# Nanobody substitutions at the surface of YtxJ

The target is the bacillithiol system redox-active protein YtxJ from an Acidobacteriota bacterium.

Target sequence: MTTYQEIESKTKLEELIRSTREHPLLIFKHSNSCGISNRAFDEFQKYLDTPESASVGNYVIVVQNSREASDELERLTGIRHESPQAILVNKGKAIWSDSHMALKKGLLLDALKNLSL

Starting nanobody, numbered sequentially along the chain: QVQLVESGGGLVQAGGSLRLACIASGRTFGISIMAWFRQAPGKEREFVAAIHLRAGSTYYGESVKGRFTISRDNAKNTVYLQMNRLKPEDTAVYFCAAEVAVLLFSPDPEDFDFWGQGTQVTVSS

Predicted complex (target, then binder):
């Protein structure tokens, strides 16, 4: 079972982005107060139960707790903020993202295929 | 598939000012960072200034901080380098460079995907 860690600050986000020279990251933006986001978060936890999820670092931004980190990710990537939203980062680049109803376990697993390209 | 064209170079007396421009054309959509580097004869390429086009953050080499200012006009895919209080040591060919999709700036020239041909800046004493 793969675990996740929370990104709580702009500084932590930047450290993690730099680390993608070595290891890719999947960053999940979550809103505690949104039903669609809560369903997607359940799917994210099912994704974490897969062996494939161990191939990346798995992180969560809870938007209500970490607004600065969420805003910075939007500014750096140019990807309009949404919650739920998932962003795959490798070698310092955002290489895949998706949001809302599409965020299911299967889509998250398919996203990891972008690392082989 | 991205072309960078520099302009604004020339000869100027020490203490003077110049403004360089770099216009990006082609497939510019994904450019995330634009930067200026310079190279004097017999020296390695030196980082001068950079701007993150989405975040707006700016970065400066230590030798130019406080004298040079980088700015952008996103509507024209153009960045500018305002160079004030120029010194003879600023004499170099100035190159514009760009990176695609990179989230964080690094001053390593090997990280930049596209380069302009360069514009000569000469500062006389």
């Amino acid at each position: 079972m793969t675990t996740y860690q929370e990104i709580e600050s702009k500084t932590k986000l930047e450290e993690l982005i730099r680390s993608t020279r070595e290891h890719p990251l999947l960053i999940f933006k979550h809103s505690n107060s949104c039903g669609i986001s809560n369903r997607a978060f359940d799917e994210f936890q099912k994704y974490l139960d897969t062996p494939e999820s161990a191939s990346v670092g798995n992180y969560v931004i809870v938007v209500q707790n970490s607004r600065e980190a969420s805003d910075e990710l939007e500014r750096l990537t140019g990807i309009r903020h949404e919650s739920p939203q998932a962003i795959l980062v490798n070698k310092g680049k955002a290489i895949w993202s998706d949001s809302h109803m599409a965020l299911k376990k299967g889509l998250l697993l398919d996203a990891l295929k972008n690392l082989s390209l | 598939q991205v072309q960078l064209v520099e302009s604004g170079g020339g000869l100027v007396q020490a203490g003077g000012s110049l403004r360089l421009a770099c216009i990006a054309s082609g497939r510019t959509f994904g450019i995330s960072i634009m930067a200026w580097f310079r190279q004097a004869p017999g020296k390695e390429r030196e980082f001068v200034a950079a701007i993150h086009l989405r975040a707006g953050s700016t970065y400066y080499g230590e030798s130019v901080k406080g004298r040079f200012t980088i700015s952008r006009d996103n509507a024209k895919n153009t960045v500018y380098l305002q160079m004030n209080r120029l010194k003879p040591e600023d004499t170099a060919v100035y190159f514009c460079a760009a990176e695609v999709a990179v989230l964080l700036f690094s001053p390593d020239p090997e990280d930049f995907d596209f380069w302009g041909q360069g514009t000569q800046v000469t500062v006389s004493s």

All structures and effects described here come from computational modelling and, though plausible, have not been tested by experiment.

## The CDR3 loop

Round 1. How does the CDR3 substitution L103->E affect binding?

Prediction: There is a large predicted loss, and the binder no longer settles reliably on the target. Its L103 normally nestles among the target's I17, L76, T77, V89, G92 and K93, with a backbone hydrogen bond to G92. Glutamate probably fails because it brings a charge into largely nonpolar surroundings. The starting design remains the parent sequence, to which each new substitution is applied.

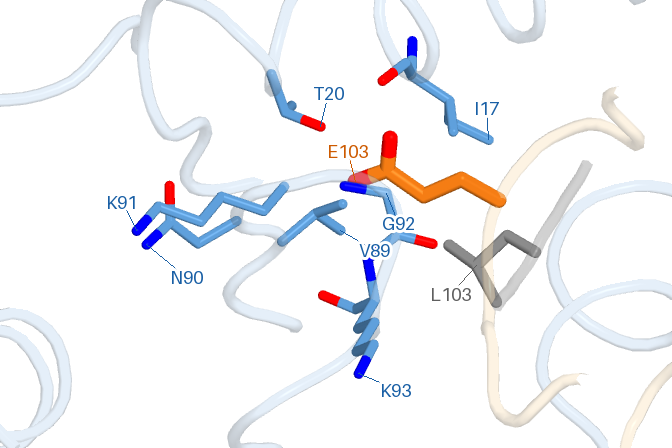
L103->E, overlaid on the parent's pose near target I17, V89, G92 and K93, with the old side chain gray, the new one orange and target residues blue. Here and below, any dashes link polar atoms that lie close in one sampled model; the discussion ignores those that don't recur across predictions.

Round 2. What does F105->Y do in the same loop?

Prediction: The substitution is predicted to be roughly neutral and is not kept. The binder's F105 only grazes the target's R18. With tyrosine, a backbone hydrogen bond to R18 appears, and the binder's R54 gains one to the backbone of target L76. Neither brings a clear benefit, so an added contact need not mean a better design.

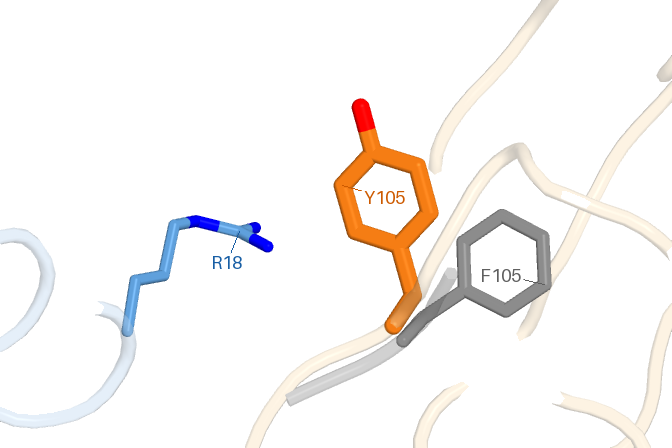
F105->Y beside target R18.

Round 3. What follows from L104->N?

Prediction: Predicted binding is sharply reduced, with no dependable docking arrangement. The binder's L104 lies against the target's helical residues E14, I17, R18 and L76. Asparagine is similar in size but polar, and presumably cannot replace leucine's hydrophobic contact with I17 and L76. The parent sequence stays.

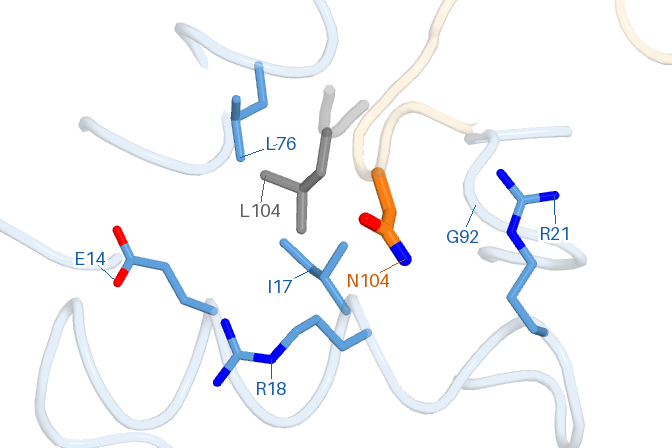
L104->N near target E14, I17, R18 and L76.

## CDR2 and CDR3 across the site

Round 4. What is the effect of R54->Y/A101->L, in CDR2 and CDR3 respectively?

Prediction: The pair gives a predicted gain and becomes the new parent sequence. The binder's R54 only brushed target R75, L76 and G78, whereas Y54 rests against T77 and G78. Binder L101 keeps alanine's contact with target K93 and adds a backbone hydrogen bond to A94, in a target strand. The binder's D113 also gains a salt bridge with K93, while its L103 loses some contact with target G92. Both loops may be better seated, but the credit cannot be divided between the substitutions.

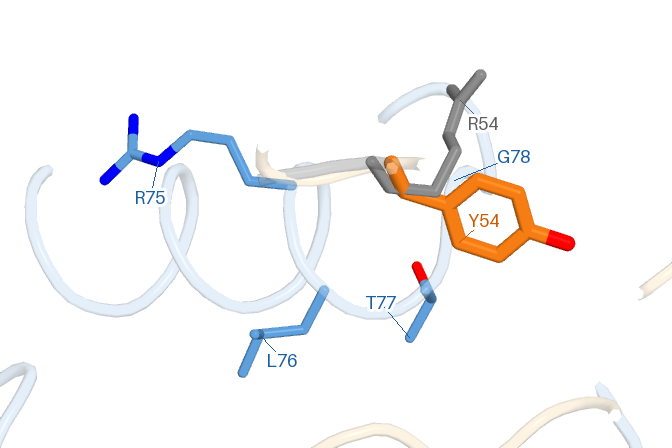
R54->Y beside target R75, L76, T77 and G78.

Round 5. How does CDR2 respond to H52->E/A55->D?

Prediction: This pair is predicted to be strongly deleterious and is discarded. In the parent sequence, H52 touches the target's L76 and A55 its R75, but the variant has no convincing bound position. Acidic side chains might seem to suit a nearby arginine, yet the cost of shedding their water, particularly beside a leucine, may outweigh that attraction. Either substitution could be responsible.

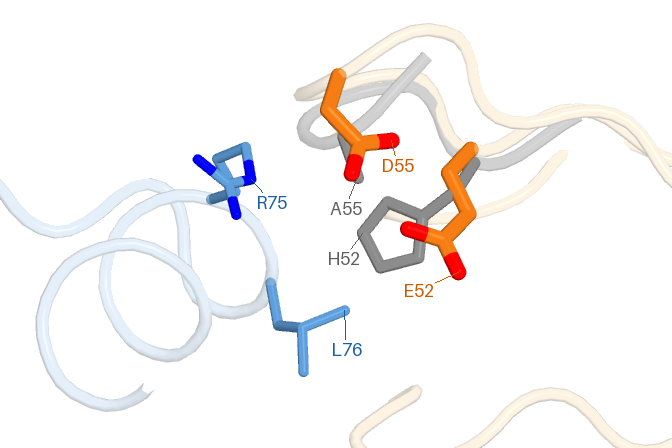
H52->E/A55->D, overlaid on the parent's pose near target R75 and L76.

Round 6. What does F105->Y do in the current parent sequence?

Prediction: This time predicted binding is reduced, so phenylalanine stays. Neither aromatic residue keeps a lasting contact with the target, although the binder's L103 loses its contact with target A94. The effect may be indirect, through the shape of CDR3. Comparison with round 2 shows that a substitution's result can depend on the surrounding sequence.

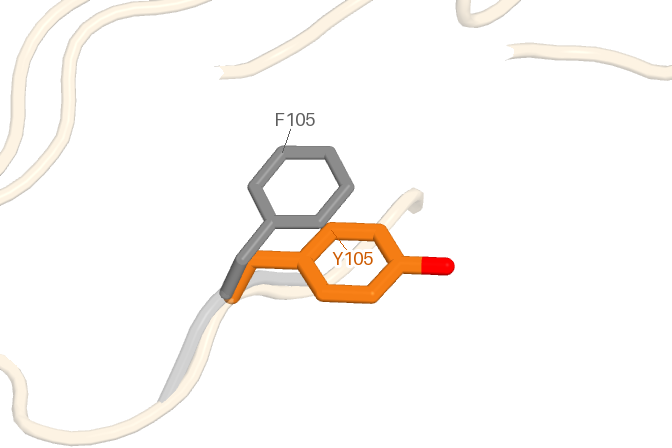
F105->Y, with no target residue near enough to be shown.

Round 7. What happens with Y54->K/L104->F?

Prediction: The result is a large predicted loss, with the binder's placement left uncertain. The pair replaces the tyrosine lying against target T77 and G78 and the leucine lying against target E14, I17, R18 and L76. Lysine may be a poor match for the former surface, or phenylalanine too bulky for the latter. Neither substitution is carried forward.

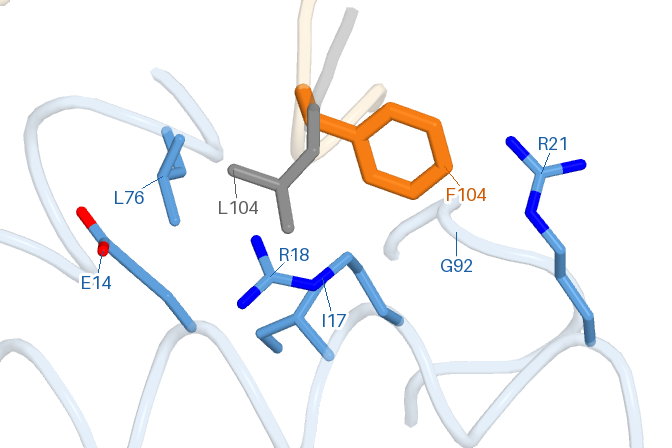
L104->F near target E14, I17, R18, R21 and L76.

Round 8. How does A55->W/L104->V fare?

Prediction: Predicted binding is greatly reduced, and no well-defined complex emerges. Tryptophan needs far more room than the binder's A55 occupies beside target R75. Valine is shorter than the binder's L104 and may not span the surface from target E14 to L76. Crowding and lost contact are both plausible, and the parent sequence is retained.

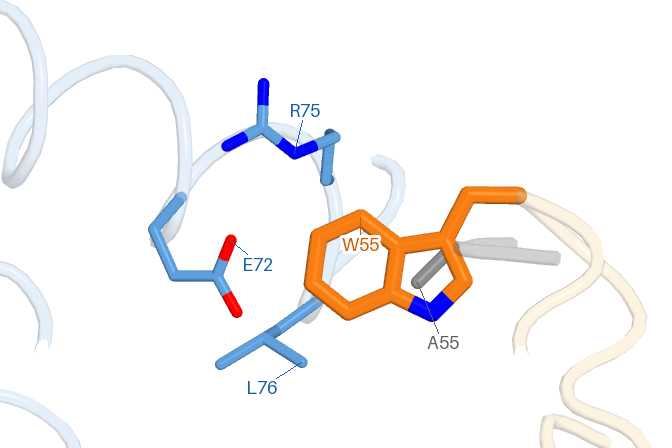
A55->W, overlaid on the parent's pose near target E72, R75 and L76.

## Around the target's R75 to G78 and K93

Round 9. What is the consequence of Y54->N?

Prediction: Predicted binding is improved, and this variant becomes the parent sequence. The binder's N54 preserves tyrosine's contacts with target T77 and G78 and adds hydrogen bonds to the backbone of L76 and T77. Here a target helix gives way to a loop, an arrangement that often leaves backbone groups free for a short amide side chain to pair with. Since nothing else is substituted, the gain belongs to asparagine.

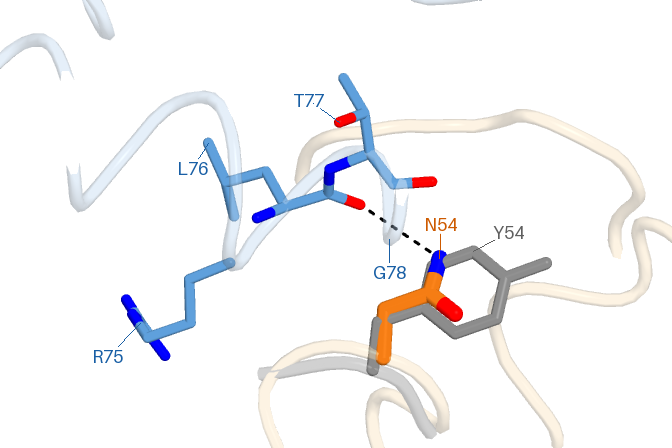
Y54->N beside target R75, L76, T77 and G78.

Round 10. What does L101->V/D111->A do in CDR3?

Prediction: A large predicted loss rules out this pair. Binder V101 retains leucine's contact with target K93 and its backbone hydrogen bond to A94. Alanine, however, cannot make the salt bridge that binder D111 forms with target R21, and binder N54 also loses some contact with target T77. The missing salt bridge is the likeliest cause, though valine may contribute.

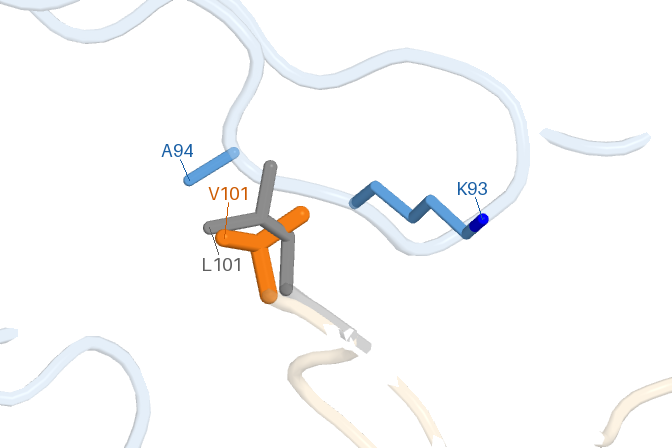
L101->V beside target K93 and A94.

Round 11. What is the result of H52->F?

Prediction: The substitution is predicted to be highly deleterious, leaving no trustworthy binding position, so histidine stays. The binder's H52 touches target L76, which would seem a good partner for phenylalanine. That contact does not explain the result, although histidine's smaller size or hydrogen-bonding ability might matter to the loop.

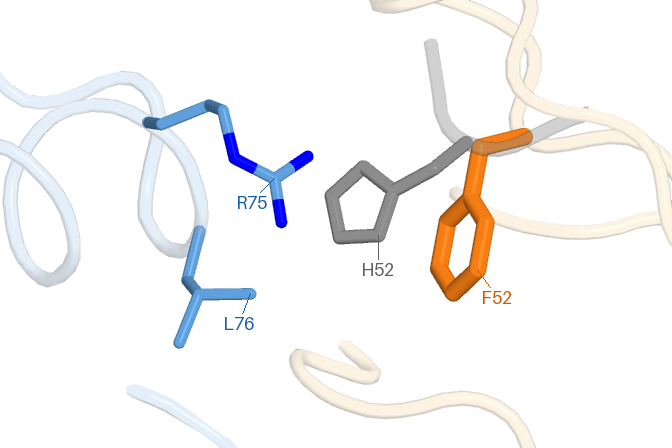
H52->F near target R75 and L76.

Round 12. How does N54->R/L103->I compare with the parent sequence?

Prediction: Predicted binding is much reduced, the model cannot place the binder with confidence, and the pair is dropped. Arginine replaces the binder asparagine that bonds to the backbone of target L76 and T77. Isoleucine branches closer to the backbone than leucine and may fit poorly among target I17, L76, T77, V89 and A94. The starting design docks with R54, which casts suspicion on isoleucine without isolating it.

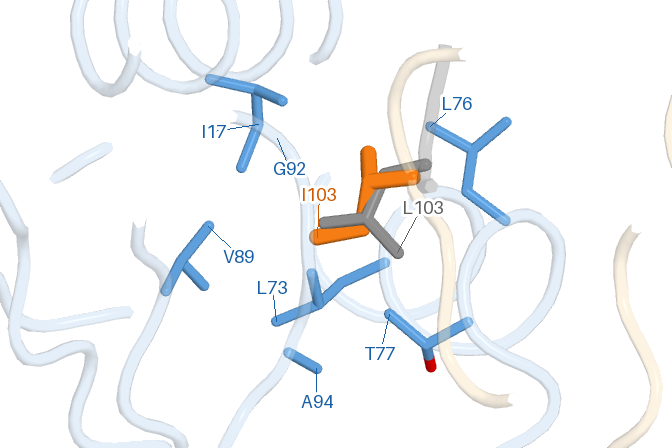
L103->I among target I17, L76, T77, V89 and A94.

Round 13. What comes of A55->Y?

Prediction: There is a steep predicted loss, with no consistent docked structure, and alanine is kept. The binder's A55 now both touches target R75 and shares a backbone hydrogen bond with it. Such a close approach probably leaves little room for a ring, consistent with the losses in the pairs containing aspartate or tryptophan here.

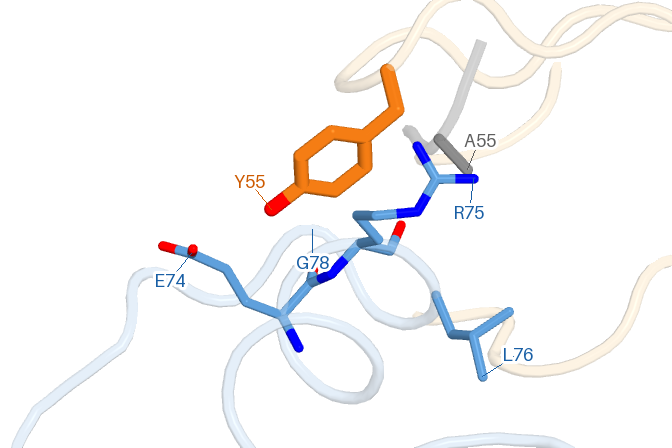
A55->Y near target E74, R75, L76 and G78.

Round 14. How does N54->L/L101->Y affect the complex?

Prediction: The combination is predicted to be strongly deleterious and is not adopted. Binder L54 still touches target T77 but loses asparagine's hydrogen bonds to L76 and T77 and its contact with G78. Binder Y101 preserves the interactions with target K93 and A94. The contacts therefore point to position 54, where leucine's side chain cannot hydrogen bond, without clearing tyrosine.

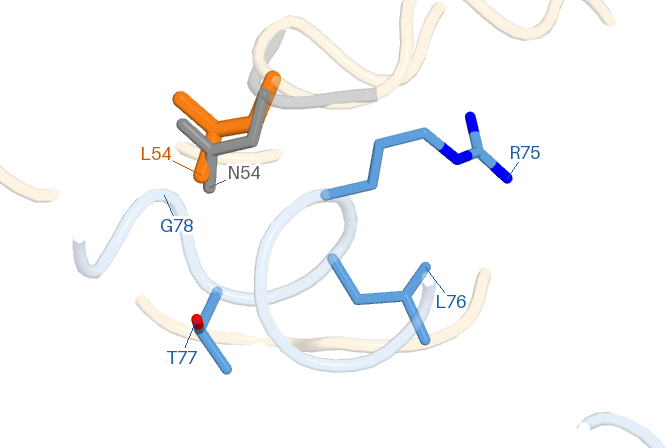
N54->L beside target R75, L76, T77 and G78.

## Binder position 104 and the target helices

Round 15. What is the effect of L104->V/D113->E?

Prediction: Predicted binding is greatly reduced, so the parent sequence stands. Binder V104 still meets target E14, I17 and R18 but no longer reaches L76. Binder E113 only skims target K93, losing aspartate's salt bridge despite having the same charge. Elsewhere, binder N54 loses its hold on target T77 and binder L101 its hydrogen bond to A94, while binder L103 gains contact with K93. These changes suggest that side-chain length matters at one or both positions.

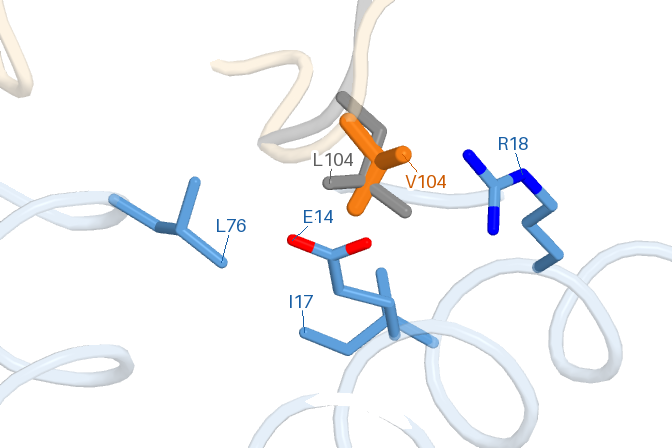
L104->V beside target E14, I17, R18 and L76.

Round 16. What does L104->I do by itself?

Prediction: It gives a predicted loss, milder than that of round 15, and leucine is retained. Like valine, binder I104 touches target E14, I17 and R18 but misses L76, and binder L103 again picks up K93. Isoleucine and leucine are isomers, so the difference probably lies in shape, with leucine's more distant branch point letting it bridge the helices.

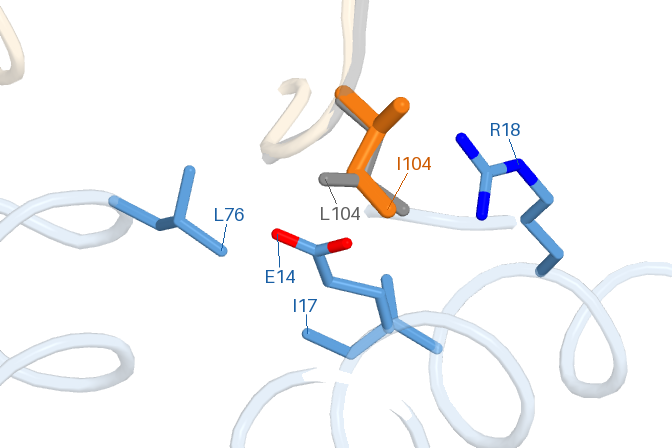
L104->I beside target E14, I17, R18 and L76.

## The resulting complex

The best design overall comes from round 9 and carries R54->N/A101->L relative to the start. Its predicted binding is improved, and its interface is modelled with moderate confidence.

Final sequence: QVQLVESGGGLVQAGGSLRLACIASGRTFGISIMAWFRQAPGKEREFVAAIHLNAGSTYYGESVKGRFTISRDNAKNTVYLQMNRLKPEDTAVYFCAAEVLVLLFSPDPEDFDFWGQGTQVTVSS

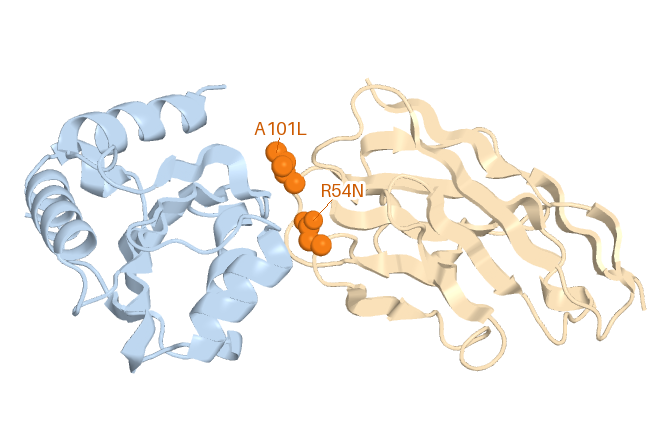
The final complex, with the target pale blue, the binder pale orange and the side chains that differ from the start shown as orange spheres.

## What YtxJ wants from a binder

The predictions favor leucines at binder positions 103 and 104, the first lodged among target I17, L76, T77, V89 and A94, the second reaching from E14, I17 and R18 to L76. In CDR2 they favor H52 against target L76, N54 bonding to the backbone of L76 and T77, and a small A55 beside R75, which binder S57 also hydrogen bonds.

Binder L101 and V102 lie against target K93, and the backbones of binder L101 and L103 bond to target A94 and G92. Aspartates at binder positions 111 and 113 form salt bridges with target R21 and K93. The preferences at 101, 111 and 113 are less certain, since those positions change only in pairs.

The predictions argue against glutamate at binder position 103, polar or beta-branched residues at 104, large rings at 55, phenylalanine at 52 and tyrosine at 105. Even conservative substitutions deserve caution, because this surface appears to select for shape and reach as well as chemistry.